Researcher: The target is a bacterial addiction module toxin of the RelE/StbE family: MLKPIHLRLFEKEVVKAKKRGKDIEKLKEVMKLLTLDGPLPPKNRNHKLKGDYVGYWECHIEPDWLLVYKKTETEIIFARTGSHSDLF

The starting nanobody is: DVQLVESGGGLVQAGGSLRLSCAASGFTIINYIMYWGRQAPGKGREWVSGIIPKSGTTAYASSVKGRFTISRDNAKNTLYLQMNNLKPEDTALYYCVKAPGDDDDFLKSSEAPDYWGQGTQVTVSS

A model of the two together, with the target as the first chain:
């Protein structure tokens, strides 16, 4: 199992999503799968990011609710979560 | 006290099956990420299969997918690994493992380590 690392901005963005009424259980489900280093279902549409986020991936909790993360051999780093417009 | 007691290991011929059990005490398994790890002689620990809290969604290492099935019995507080079509490369000491933090705390950073049982030996002869 990968060691989960939560960036400070990610933690703030989780609070924002919760206040907006987002179903945090959906986010937790995907995070737990990533922490287990298991494959994500196709519906999460994970892919590599470019530019300032080279080395990071994004996946979809919902069509316009993203999770940005990075895996190393030992860690899973949760960097950002939110809508496309909020993150990019 | 957290305790994890693995059982069900043994010697089996290639192609055979075993069911491992992990009796947990000191916590409620439905609330934690639970997984099986293994260590073959002279090798590092390898993640095998995991199950996430509440929903019970499962994940598998590619080397065991389609052959192994993780499950739990929440009433007995017991984790299982059904191992089918065993191969000599599956020979290892198998560990039941509890991840730190319950489901309610998962969104917070934690420095706590995983808790590992003592393991149960699986030996697959050719």

How does it sit?

Modeller: Every pose and outcome here comes from structure prediction, unconfirmed by experiment. Numbering is sequential along each chain, not an antibody scheme. The nanobody's CDR1, CDR2 and framework Trp47 cover a patch formed by the target's Met1, Lys32, Leu33 and Leu36, with hydrogen bonds to target Glu29. CDR3 reaches across target Lys28 and Met31 to His6 and Glu11. Substituted residues are always the nanobody's, and their contact partners the target's.

Researcher: What about Tyr35→Thr + Asp103→Ile + Phe106→Trp + Leu107→Gln?

Modeller: Tyr35 rests on Met1, Asp103 forms salt bridges with Lys28 and Lys32, and Phe106 and Leu107 share Met31. The candidate is predicted to bind worse, with no reliable pose. Lost charge pairing and altered packing could both contribute.

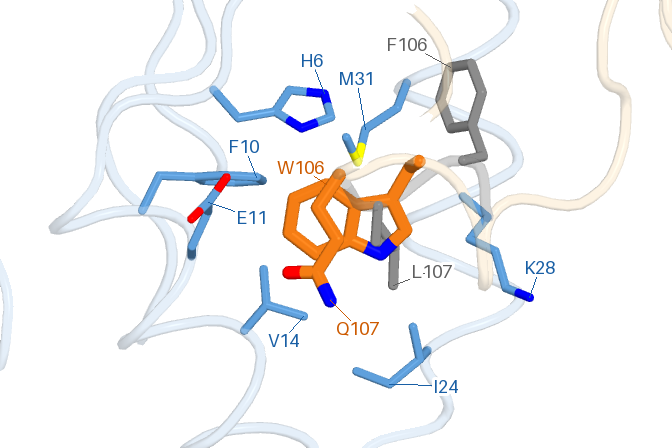
Phe106→Trp + Leu107→Gln near target His6, Ile24 and Met31, with old side chains gray, new ones orange and target residues blue. Each close-up shows one of several predicted models, with close polar atoms joined by dashes; the text counts only contacts that most of the models share.

Researcher: And Gly50→Asn?

Modeller: Gly50, in CDR2, grazes Leu36. The modelled interface deteriorates sharply and the pose becomes uncertain. There may be little room for a side chain here.

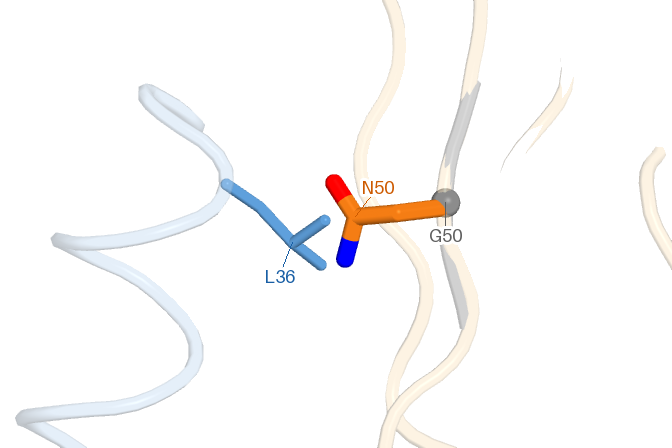
Gly50→Asn, laid onto the earlier pose, beside target Leu36.

Researcher: Ser55→Ala + Leu107→Gln?

Modeller: Ser55 hydrogen-bonds to Glu29, while Leu107 lies against Ile24, Lys28 and Met31. The pair is predicted to impair binding, leaving no dependable placement. Removing a hydroxyl and making a greasy contact polar are both plausible costs.

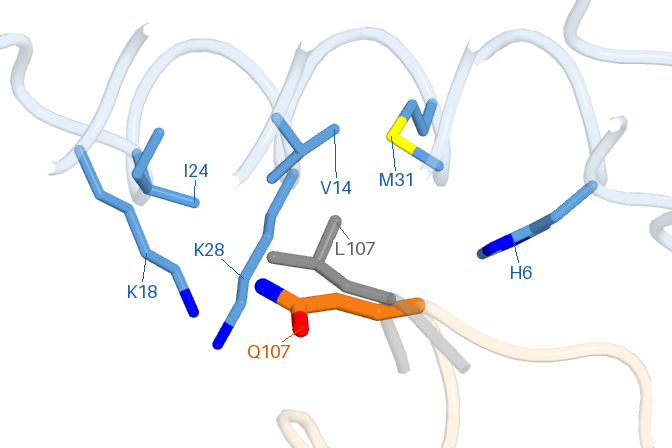
Leu107→Gln near target Ile24, Lys28 and Met31.

Researcher: How does Tyr35→Thr + Ala59→Lys + Phe106→Leu + Leu107→Phe fare?

Modeller: Tyr35 touches Met1, Ala59 touches Leu36, and the CDR3 pair covers Met31. This is computed to be unfavorable, and the docking is unresolved. Lysine may suit the leucine surface poorly, but its effect isn't isolated.

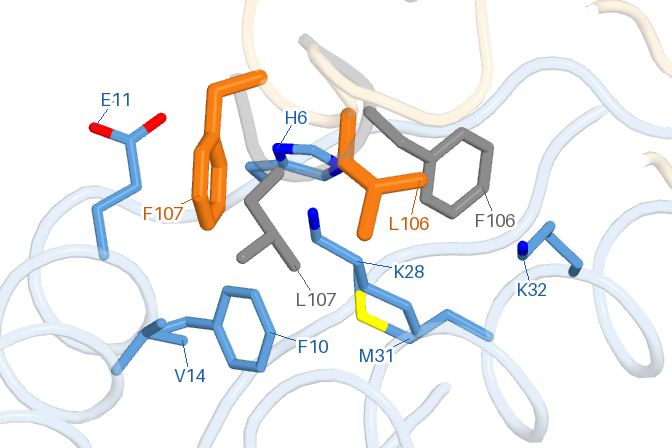
Leu107→Phe + Phe106→Leu near target His6, Met31 and Lys32.

Researcher: Gly50→Ile + Leu107→Thr?

Modeller: Gly50 skims Leu36, and Leu107 adds a backbone hydrogen bond with His6 to its packing. Predicted binding is worse, without a trustworthy pose. Crowding at 50 or reduced hydrophobic cover at 107 could explain it.

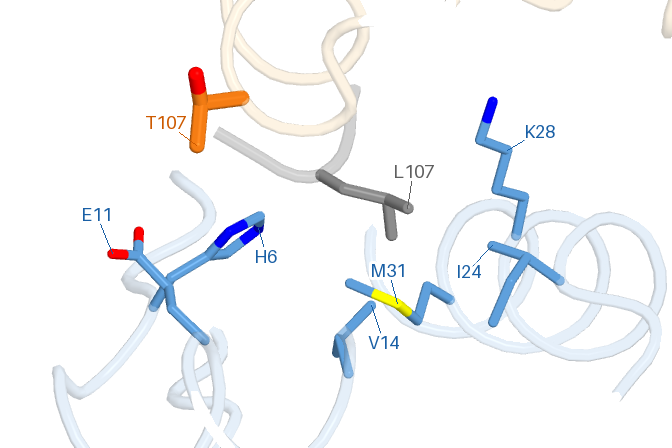
Leu107→Thr near target His6, Ile24 and Met31.

Researcher: What happens with Pro100→Ala + Gly101→Trp?

Modeller: Neither CDR3 residue has a steady contact beforehand. The modelled interface improves, and this becomes the working design. Trp101 lies on Met31 and Lys32, while Ala100 makes no steady contact. Nanobody Phe106 shifts toward Ile24 and Lys28, and Leu107 leaves Lys28 and Met31. The indole probably buries methionine and the lysine's hydrocarbon stem, though removing proline may also help the loop settle.

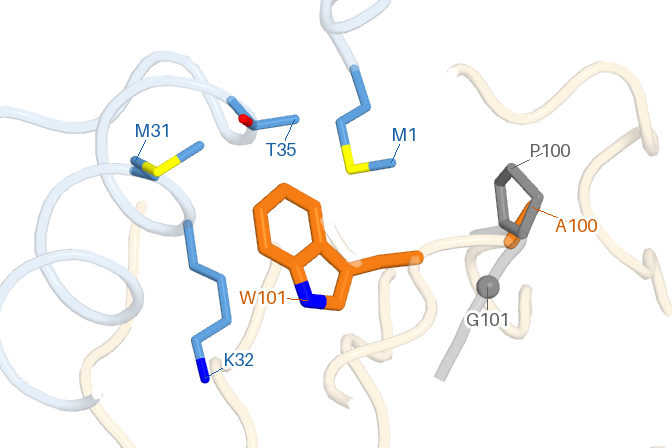
Gly101→Trp + Pro100→Ala near target Met31 and Lys32.

Researcher: Thr57→Ser?

Modeller: Thr57, in CDR2, hydrogen-bonds to Glu29 and contacts Leu33. Predicted binding is essentially unchanged, so threonine stays. Serine keeps the Leu33 contact without the hydrogen bond, suggesting that bond contributes little.

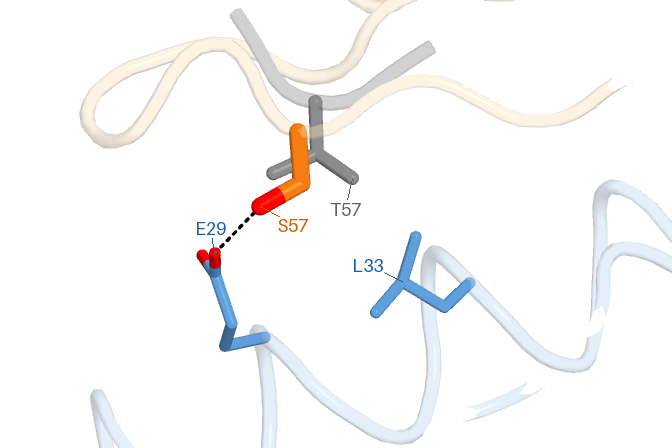
Thr57→Ser beside target Glu29 and Leu33.

Researcher: And Ile52→Val + Thr57→Ser?

Modeller: Ile52 lies against Glu29, Lys32, Leu33 and Leu36, with Thr57 as before. The computed effect is neutral, and neither is kept. Val52 retains Lys32 and Leu33, and this time Ser57 bonds to Glu29. Slightly smaller side chains seem tolerable here.

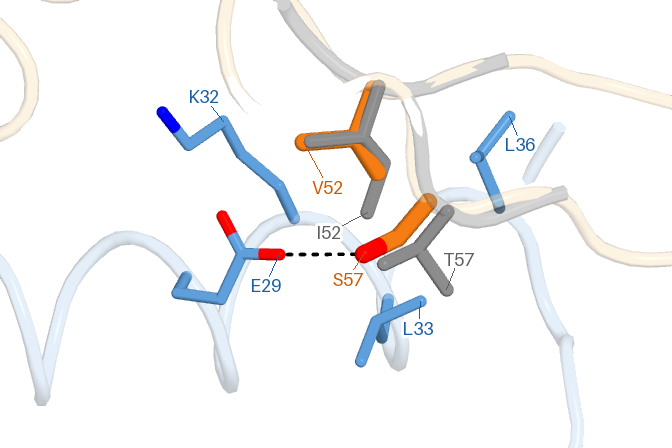
Ile52→Val + Thr57→Ser near target Glu29, Lys32, Leu33 and Leu36.

Researcher: Ile52→Val + Asp103→Gln + Phe106→Leu + Ser109→Lys?

Modeller: Ile52 covers Leu33 and its neighbors, Asp103 pairs with Lys28 and Lys32, Phe106 meets Ile24, Lys28 and Met31, and Ser109 brushes Pro4 and His6. This is predicted to bind far worse, with no settled pose. Since Val52 is tolerated in the previous candidate, suspicion falls on the CDR3 substitutions.

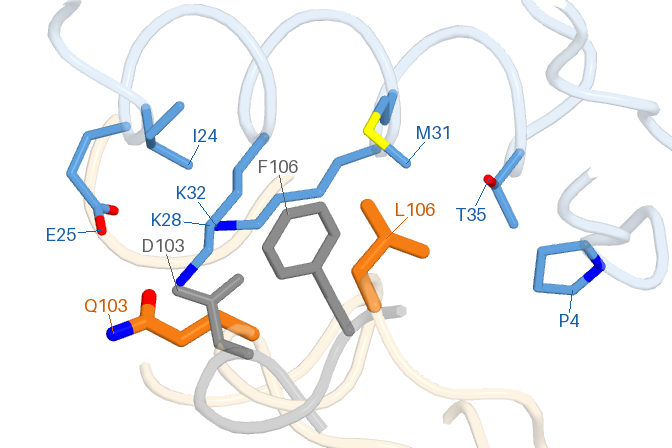
Phe106→Leu + Asp103→Gln near target Ile24, Lys28, Met31 and Lys32.

Researcher: What does Ile33→Ala do?

Modeller: Ile33, in CDR1, nestles against Met1, Lys32 and Leu36. The substitution is predicted to impair binding. Alanine only grazes Leu36. Nanobody Tyr35 and Trp47 gain contacts, but Trp101 loses Met31, and CDR3 loses backbone bonds to Lys28 and His6. Isoleucine's bulk apparently helps seat the whole interface.

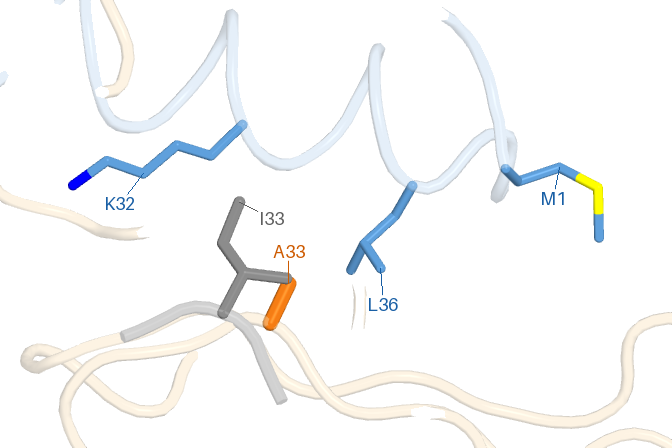
Ile33→Ala near target Met1, Lys32 and Leu36.

Researcher: Ile52→Val + Pro53→Ser + Thr57→Ser + Ala99→Phe?

Modeller: The CDR2 residues line the stretch from Glu29 to Leu36, with Pro53 on Lys32, while Ala99 touches Met1. The combination is computed to be favorable and becomes the working design. Phe99 spans Met1, Pro4 and Thr35. Val52 holds Lys32, Leu33 and Leu36, Ser53 has no steady partner, and Ser57 makes only glancing contact. Wider aromatic packing is a plausible reason, since Val52 with Ser57 is neutral earlier, but Phe99 cannot be credited separately from Ser53.

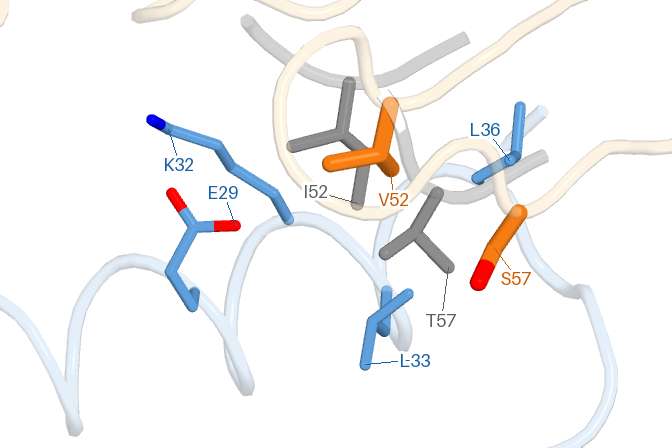
Ile52→Val + Thr57→Ser near target Glu29, Lys32, Leu33 and Leu36.

Researcher: Ala59→Tyr + Lys108→Thr?

Modeller: Ala59 sits on Leu36, and Lys108 just reaches His6. The modelled interface deteriorates greatly, and no convincing pose remains. Tyrosine may be too large beside Leu36, though Thr108 could contribute.

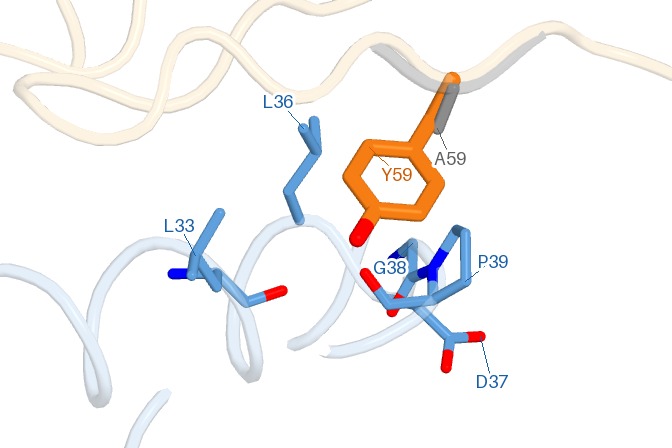
Ala59→Tyr, laid onto the earlier pose, near target Leu36, Gly38 and Pro39.

Researcher: How about Asn31→Asp + Tyr35→Phe + Thr58→Lys + Lys108→Arg?

Modeller: Asn31 makes a backbone hydrogen bond with Lys32, Tyr35 rests on Met1, Thr58 skirts Leu36, Gly38 and Pro39, and Lys108 brushes His6. The candidate is predicted to bind worse. Phe35 keeps Met1 and Arg108 stays peripheral, but Asp31 and Lys58 have no steady partners. Nanobody Trp101 slips from Lys28 and Lys32 toward Pro4, which may account for some of the cost.

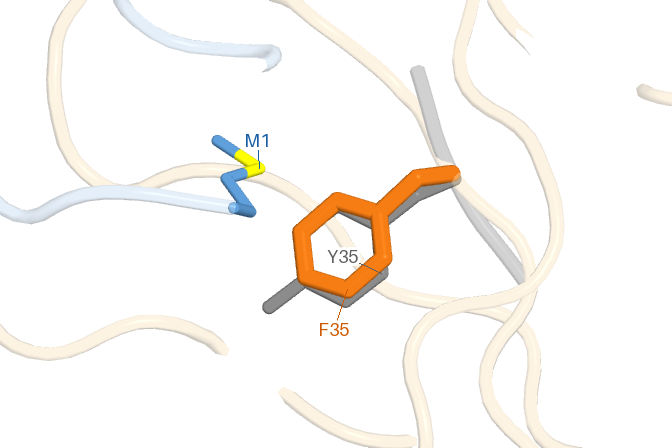
Tyr35→Phe beside target Met1.

Researcher: Ser57→Val?

Modeller: Ser57 lightly touches Leu33 and Leu36. Valine is predicted to improve binding and joins the working design. It packs against Leu33 and Pro39, although nanobody Asp103 loses its salt bridge to Lys32. With threonine and serine roughly equivalent, this spot appears to prefer nonpolar carbon to a hydroxyl.

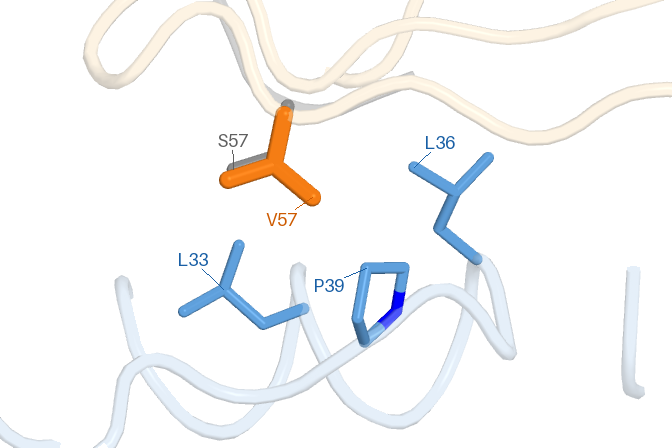
Ser57→Val near target Leu33, Leu36 and Pro39.

Researcher: Ile33→Glu + Gly50→Arg + Leu107→Arg + Ser110→Asn?

Modeller: Ile33 now contacts Met1, Lys32 and Thr35, and Gly50 grazes Leu36. Leu107 lies on Phe10, Glu11 and Val14, while Ser110 has no steady contact. The set is computed to be highly unfavorable, with the pose undetermined. Charges on largely hydrophobic surfaces are a likely cause, perhaps along with crowding at 50.

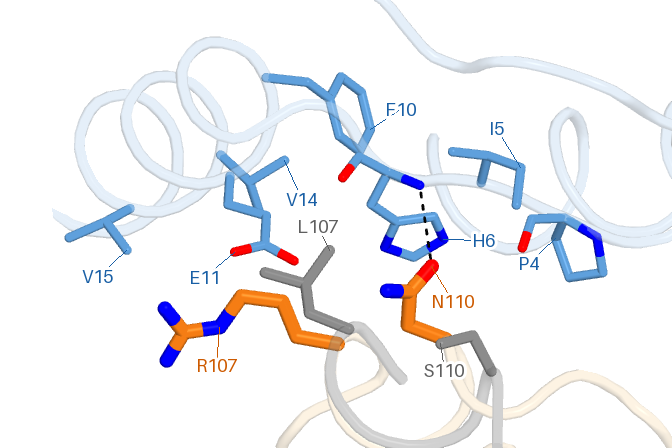
Leu107→Arg + Ser110→Asn near target His6, Phe10, Glu11 and Val14.

Researcher: And Phe99→Ser + Asp103→Glu + Phe106→His + Leu107→Phe?

Modeller: Phe99 covers Met1, Pro4 and Thr35, and Asp103 pairs with Lys28. Phe106 sits among Val14, Ile24, Leu27, Lys28 and Met31, with Leu107 alongside on Phe10. This is predicted to bind much worse. Ser99 loses contact, Glu103 hardly reaches Lys28, and His106 only brushes Glu11 and Val15. Phe107 packs broadly and nanobody Asp105 gains salt bridges to Lys18 and Lys28, but these apparently cannot offset the losses.

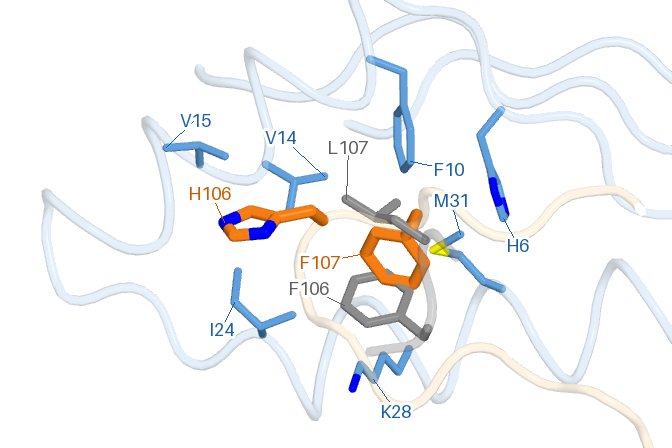
Leu107→Phe + Phe106→His near target Phe10, Val14, Ile24 and Met31.

Researcher: Which design comes out best overall?

Modeller: The one carrying Ile52→Val + Pro53→Ser + Thr57→Val + Ala99→Phe + Pro100→Ala + Gly101→Trp. It is predicted to bind far better than the start, with a confidently modelled interface: DVQLVESGGGLVQAGGSLRLSCAASGFTIINYIMYWGRQAPGKGREWVSGIVSKSGVTAYASSVKGRFTISRDNAKNTLYLQMNNLKPEDTALYYCVKFAWDDDDFLKSSEAPDYWGQGTQVTVSS

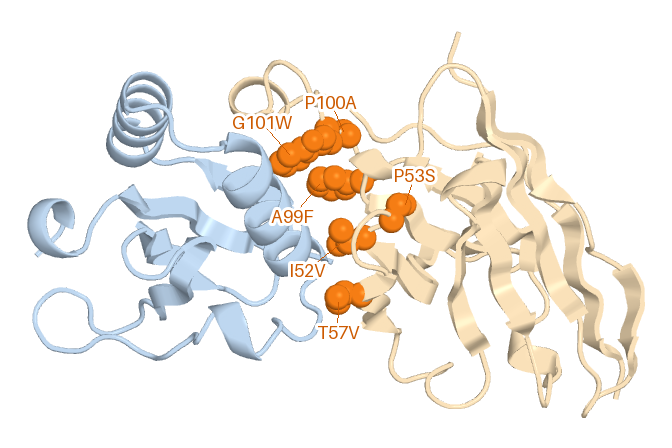
The whole final complex, with the target pale blue, the nanobody pale orange and side chains that differ from the start as orange spheres.

Researcher: What does this target want from a binder?

Modeller: The predictions favor hydrophobic cover with a few polar anchors. On the nanobody, that means a bulky aliphatic residue at 33 against target Met1 and Lys32, and branched nonpolar residues at 52 and 57 over target Leu33. The best design's CDR3 places Phe99 by target Pro4 and Thr35, Trp101 along the target's Lys28 and Lys32, and Phe106 and Leu107 across the surface from target Met31 to Phe10. It keeps Asp103 paired with target Lys28 and Ser55 bonded to target Glu29.

The predictions disfavor shrinking nanobody Ile33 or giving Gly50 a side chain. They also argue against bulk at 59, removing the charge at 103, and polar residues at 106 or 107, although that evidence, like the evidence for the aromatics and polar anchors, comes from combined substitutions.